# Editing a nanobody against metallo-beta-lactamase domain-containing protein 1

The target is metallo-beta-lactamase domain-containing protein 1.

Target sequence: MAEVKVLIEGVHEEKGNKKLKASSTITLIKSDKNIIVDTGSFSDGQKIIDALAKDYLKPEDIDIVVLTHLHIDHTRNTNIFSNAVLYVKHSNSGAKWNISDTTVEAAEFDNLQIAKDVKTILTPGHFPFHISVVVNTQKGVVVIAGDAISKKDALGNIPRFQWNNEEYLRSQKKILDIADYIIPGHGKMFKVEK

Starting nanobody, numbered sequentially along the chain: EVQLVESGGGLVQPGGSLRLSCAASGRTIRTFRTGWFRQAPGQEREFVALIGPRGRSTDYSDSAKGRFTISRDNAKNTVYLQMNSLKPEDTGVYFCAALGFPDTGSPYWGQGTQVTVSS

Every structure and binding outcome here comes from computation, and none has been measured.

## R54N

What happens when the binder's Arg54, in CDR2, becomes a shorter, neutral asparagine?

Result: Predicted affinity is essentially unchanged. Arg54 forms a salt bridge with target Asp63 and rests against Asn83, whereas asparagine only grazes that patch. The salt bridge therefore seems dispensable. The starting design remains the parent, the best design so far, on which the next candidate is built.

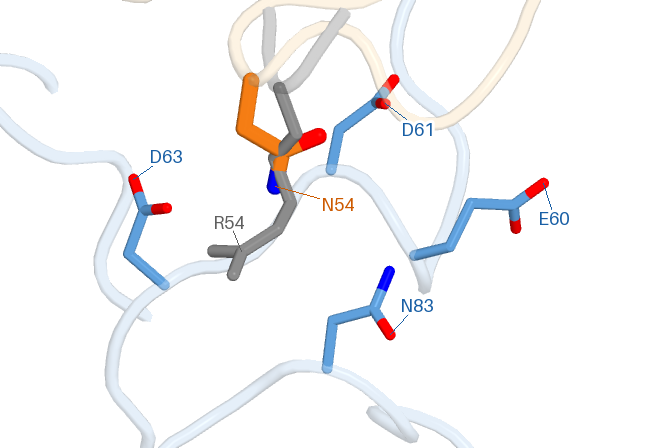
R54N near target Glu60, Asp61, Asp63 and Asn83, with the old side chain gray, the new one orange and target residues blue. Each close-up shows one of several predicted models, with close polar atoms joined by dashes; the discussion ignores those that don't recur across predictions.

## G100M

How does the binder respond to methionine in place of Gly100, in CDR3?

Result: The edit is computed to be strongly unfavorable, and the parent stays. Glycine lightly brushes target Asp55 and Tyr56; with methionine, the nanobody cannot be placed reliably. The loop may need glycine's small size or backbone freedom.

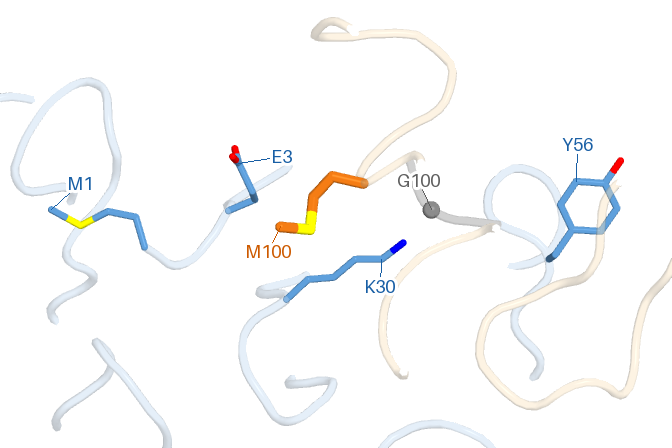
G100M with target Met1, Glu3, Lys30 and Tyr56.

## F101I

What if the next CDR3 residue, Phe101, trades its ring for isoleucine?

Result: Predicted affinity is lower, so the edit is dropped. The ring lies against target Glu3, Lys5, Leu28, Lys30 and Asp55, while the isoleucine candidate has no dependable bound arrangement. Hydrophobicity alone is apparently not enough here.

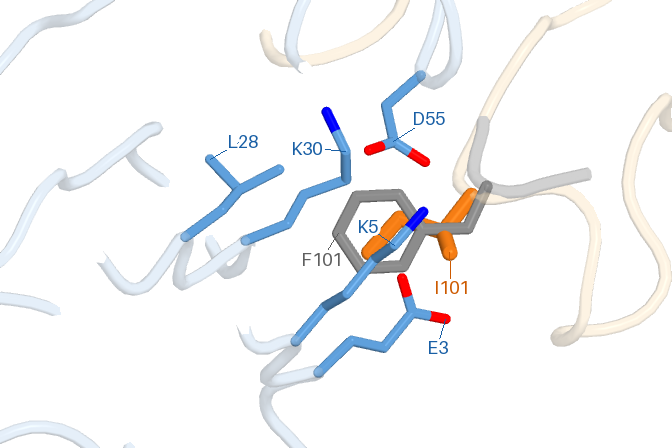
F101I among target Glu3, Lys5, Leu28, Lys30 and Asp55.

## F101L and P102R

Suppose Phe101 becomes leucine while its CDR3 neighbor Pro102 becomes arginine: what follows?

Result: The pair is computed to be favorable, and this candidate becomes the parent. Leu101 keeps the ring's contacts with target Glu3, Lys30 and Asp55 but gives up Lys5 and Leu28. Where proline sits against target Asp55 and Tyr56, Arg102 meets Lys54 and Tyr56 and makes a backbone hydrogen bond to Asp55. Replacing proline frees a backbone NH, which may contribute, but neither edit is tested alone.

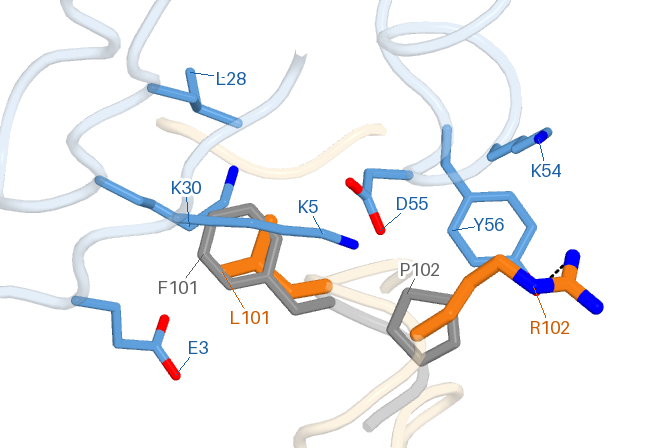
F101L and P102R with target Glu3, Lys5, Leu28, Lys30, Lys54, Asp55 and Tyr56.

## R27L

In CDR1, what does exchanging Arg27 for leucine do?

Result: It is expected to hurt binding, and the parent keeps arginine. The salt bridge to target Glu3 disappears, and leucine finds no lasting partner. A second salt bridge, from binder Asp59 to target Lys58, also goes, so the cost may extend beyond the edited site.

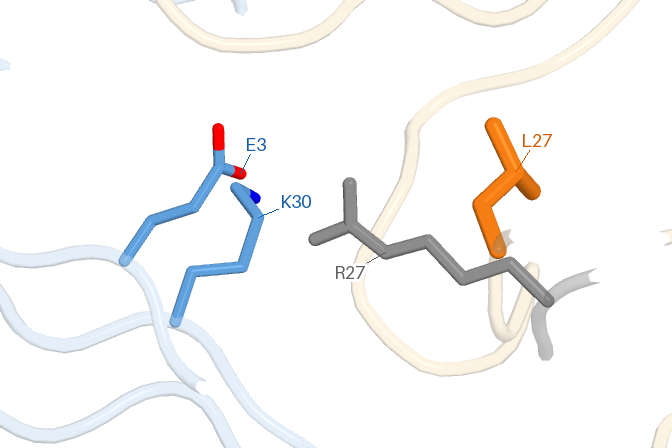
R27L beside target Glu3 and Lys30.

## R30N and R56G

What comes of replacing two arginines, Arg30 in CDR1 with asparagine and Arg56 in CDR2 with glycine?

Result: The pair is computed to be roughly neutral, and the parent stands. Arg30 touches target Asp32 and hydrogen-bonds to its backbone, while Arg56 hydrogen-bonds to target Asn83. Neither replacement holds a consistent contact. Perhaps these polar interactions offer little over contact with water.

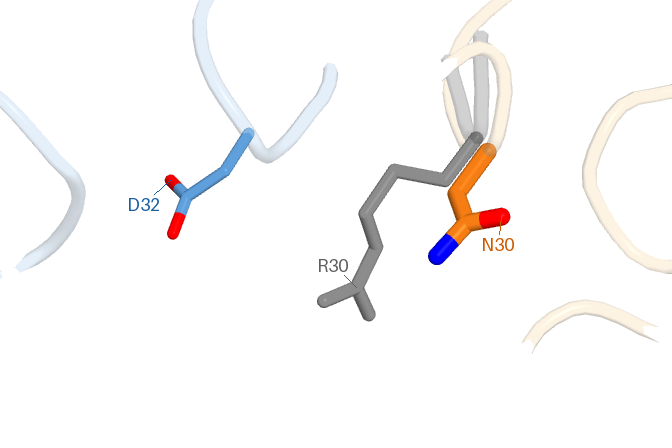
R30N next to target Asp32.

## F32D and R102D

How does the binder fare with aspartate at both Phe32, in CDR1, and Arg102, in CDR3?

Result: Predicted affinity is much lower, and both edits are discarded. In the parent, Phe32 leans on target Lys30, and Arg102 engages target Lys54, Asp55 and Tyr56. The candidate yields no trustworthy complex. Lost aromatic packing or a negative charge near Asp55 could each be responsible.

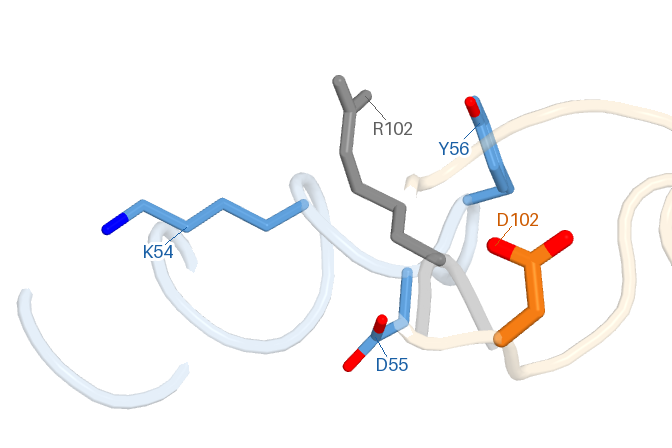
R102D laid onto the parent's pose, with target Lys54, Asp55 and Tyr56.

## R27Y

What would you expect from tyrosine in place of Arg27, in CDR1?

Result: This is computed to be highly unfavorable, so Arg27 stays. Tyrosine cannot reproduce the salt bridge to target Glu3, and the binder's placement becomes uncertain. Together with the leucine candidate, this suggests a preference for a flexible, positive side chain.

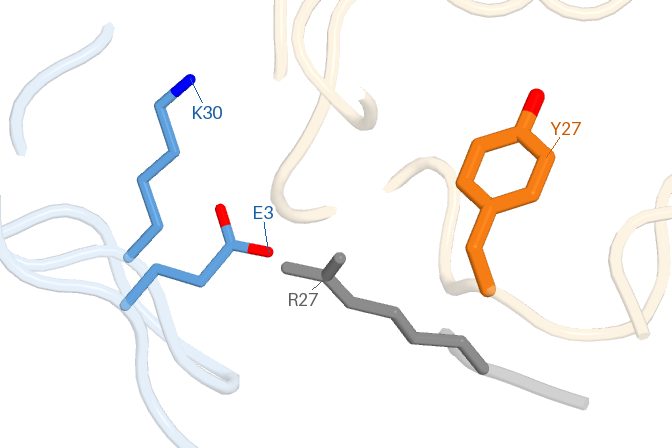
R27Y with target Glu3 and Lys30.

## S57K and L101A

What if Ser57, in CDR2, grows to lysine while Leu101, in CDR3, shrinks to alanine?

Result: The combination is expected to hurt greatly and is not kept. The parent's Ser57 hydrogen-bonds to target Lys58, and its Leu101 nestles against target Glu3, Lys30 and Asp55. No reliable structure emerges for the candidate. Lysine might repel Lys58, and alanine might leave a gap, but the effects cannot be separated.

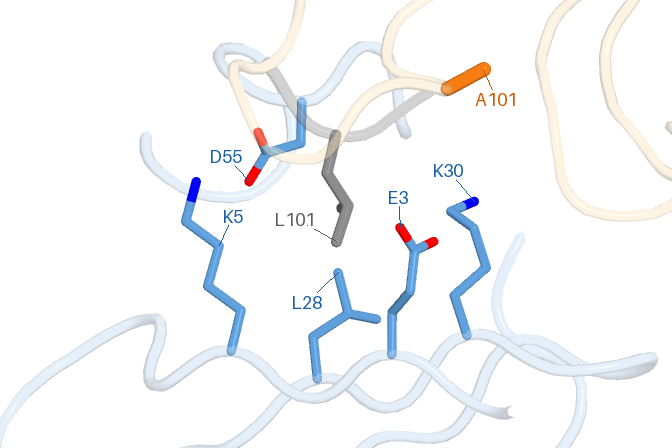
L101A overlaid on the parent's pose, with target Glu3, Lys5, Leu28, Lys30 and Asp55.

## G100S

How does serine do in place of Gly100, in CDR3?

Result: Predicted affinity is far lower, and glycine is retained. Its contact with target Asp55 and Tyr56 is marginal, yet serine leaves the binding mode unresolved. Since small serine and large methionine both fare badly, the loop probably needs a conformation or tight fit that favors glycine.

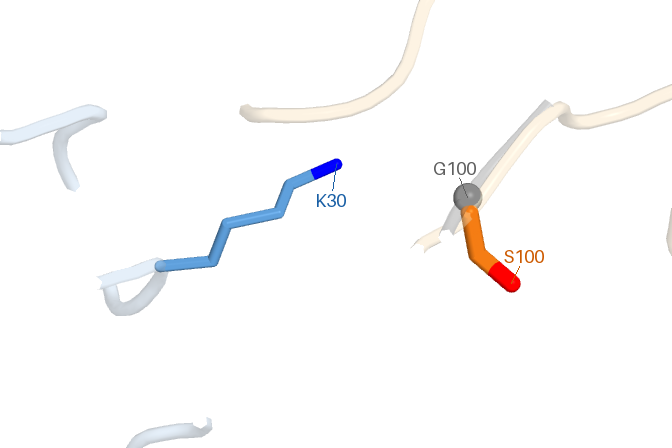
G100S near target Lys30.

## G52T and S106T

What is the effect of threonine at both Gly52, in CDR2, and Ser106, in CDR3?

Result: The pair is computed to be very unfavorable, leaving the parent in place. Gly52 skims target Asp61, whereas Thr52 presses against target Tyr56. Binder position 106 trades a faint contact with Tyr56 for faint ones with target Glu3 and Gln138.

CDR1 changes too. Its Arg27 loses the Glu3 salt bridge, hydrogen-bonds to the backbone of target Met1 and approaches the like-charged Lys30. Binder Thr31 loses a backbone hydrogen bond to Lys30, and binder Arg33 swaps its bond to the Tyr56 backbone for packing against target Asp55. This rearrangement may outweigh the new contacts.

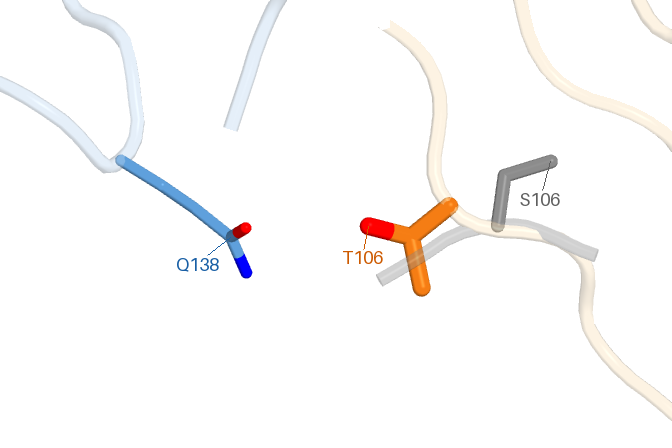
S106T near target Gln138, with the parent laid onto the candidate's pose.

## P53R and R54M

Within CDR2, what happens when Pro53 becomes arginine and Arg54 becomes methionine?

Result: These edits are expected to hurt severely, and neither is carried forward. The parent's Pro53 rests on target Asp61, and its Arg54 reaches target Asp63 and Asn83. The candidate cannot be positioned with confidence. Because position 54 tolerates asparagine, losing the rigid proline is the likelier cause, though it is not isolated.

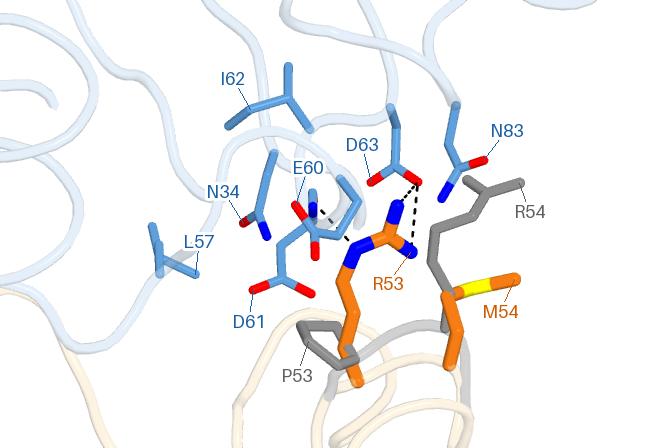
P53R and R54M with target Asn34, Leu57, Glu60, Asp61, Ile62, Asp63 and Asn83.

## R33Y and T104N

Where do tyrosine for Arg33, in CDR1, and asparagine for Thr104, in CDR3, take the design?

Result: Predicted affinity is lower, and the parent is unchanged. Arg33 forms a salt bridge with target Asp61, bonds to the Tyr56 backbone and lies against the like-charged Lys58. Tyrosine contacts Tyr56 and Asp61, offering the latter a hydrogen bond but no charge.

Asn104 turns a glancing contact with target Glu3 into packing and a hydrogen bond, and binder Glu1 gains a hydrogen bond to target Gln138. However, binder Asp59 loses its salt bridge to Lys58. The lost charge pairs may matter more than the gains.

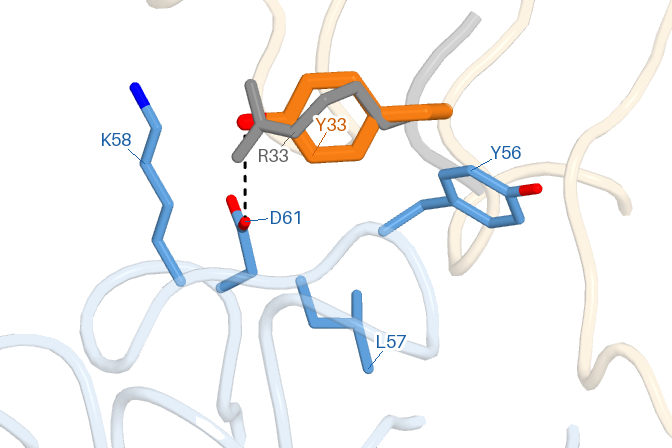
R33Y beside target Tyr56, Leu57, Lys58 and Asp61.

## P53Y

What does a lone edit of Pro53 to tyrosine do in CDR2?

Result: It is computed to be strongly unfavorable and is set aside. Proline fits against target Asp61, while tyrosine gives no convincing bound structure. As with arginine here, a bulky side chain may crowd the interface, or the loop may depend on proline's rigidity.

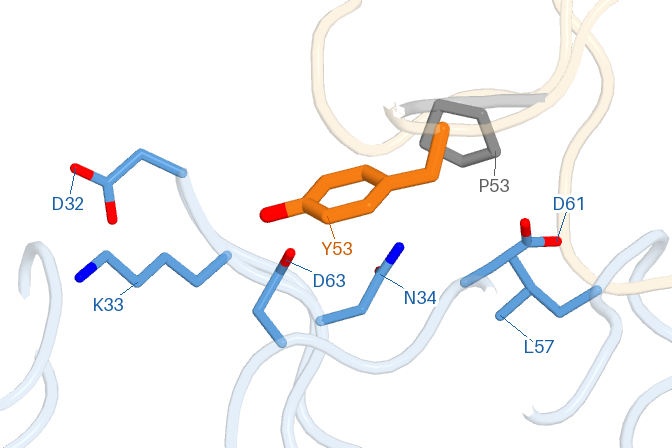
P53Y laid onto the parent's pose, with target Asp32, Lys33, Asn34, Leu57, Asp61 and Asp63.

## L101I

How does isoleucine compare with its isomer, Leu101, in CDR3?

Result: Predicted affinity is much lower, so leucine remains. Leucine contacts target Glu3, Lys30 and Asp55, but isoleucine again produces no credible complex. Phenylalanine and leucine both branch farther from the backbone, suggesting that branching at the beta carbon fits poorly.

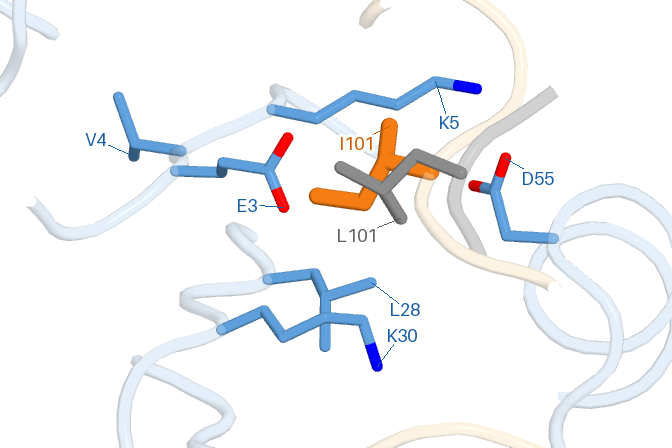
L101I among target Glu3, Val4, Lys5, Leu28, Lys30 and Asp55.

## R54L

What happens with leucine in place of Arg54, in CDR2?

Result: The edit is expected to help, and this candidate becomes the parent. Leucine gives up arginine's salt bridge to target Asp63 and contact with Asn83, settling against Asp61 instead. Binder Arg56 now lies against Asn83, and binder Arg102 gains a hydrogen bond to the backbone of target Lys54. Since asparagine makes little difference here, the benefit plausibly comes from compact nonpolar packing more than from removing the charge.

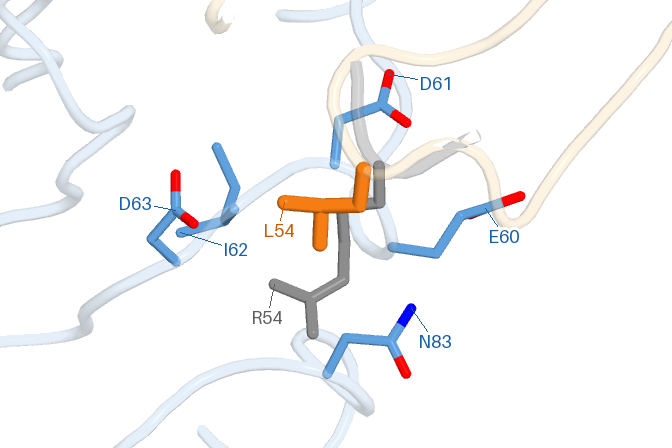
R54L with target Glu60, Asp61, Ile62, Asp63 and Asn83.

## P107N

What follows when Pro107, in CDR3, becomes asparagine?

Result: Predicted affinity is higher, and the edit is kept. Proline only brushes target Tyr56, and asparagine has no stable target contact, but the binder shifts its position. Its Arg33 gains packing against target Asp55 and Tyr56. Meanwhile, binder Arg27 loses the Glu3 salt bridge and nears target Lys30, and binder Thr31 loses backbone hydrogen bonds to Lys30 and Asn34. These contacts do not clearly explain the gain; a more flexible CDR3 may allow a better overall fit.

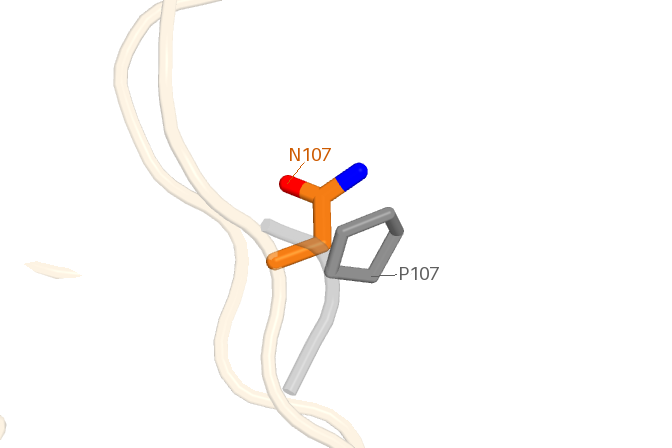
P107N, with the parent laid onto the candidate's pose and no target residue close enough to draw.

## What does this target want from a binder?

The best design carries R54L, F101L, P102R and P107N: EVQLVESGGGLVQPGGSLRLSCAASGRTIRTFRTGWFRQAPGQEREFVALIGPLGRSTDYSDSAKGRFTISRDNAKNTVYLQMNSLKPEDTGVYFCAALGLRDTGSNYWGQGTQVTVSS

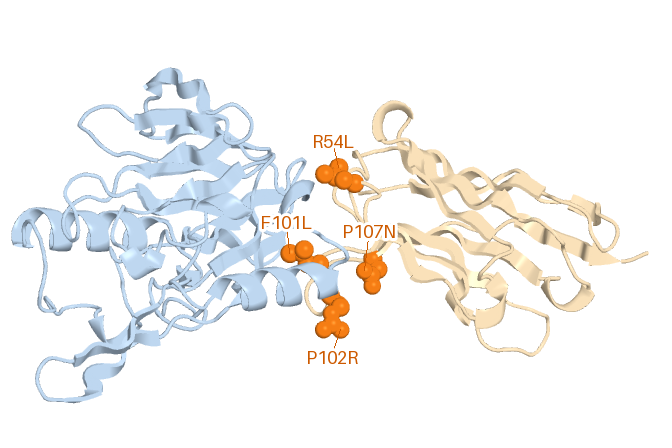
The final complex, with the target pale blue, the binder pale orange and side chains that differ from the start as orange spheres.

Predicted affinity is much higher than at the start, although confidence in the modelled interface is only moderate.

In CDR1, binder Thr28, Arg30, Thr31 and Phe32 cover the target stretch from Lys30 to Asn34, while Arg33 meets target Asp55 and Tyr56. The predictions favor arginine over leucine or tyrosine at 27, even though its salt bridge is absent from the final complex. Support for keeping Phe32 and Arg33 comes only from paired edits.

In CDR2, they favor rigid Pro53, now against target Tyr56 and Leu57, and nonpolar Leu54 against Asp61. Binder Arg56 forms a salt bridge with Asp61, and binder Leu50, Ser57 and Asp59 gather around Tyr56.

In CDR3, they favor glycine at 100, asparagine over proline at 107, and the pairing of Leu101 with Arg102. The leucine lies across target Glu3, Val4, Lys5, Leu28 and Lys30, and the arginine makes backbone hydrogen bonds to target Lys5 and Asp55.

The predictions argue against adding a side chain at binder position 100, isoleucine at 101, bulk at 53, and aspartates together at 32 and 102.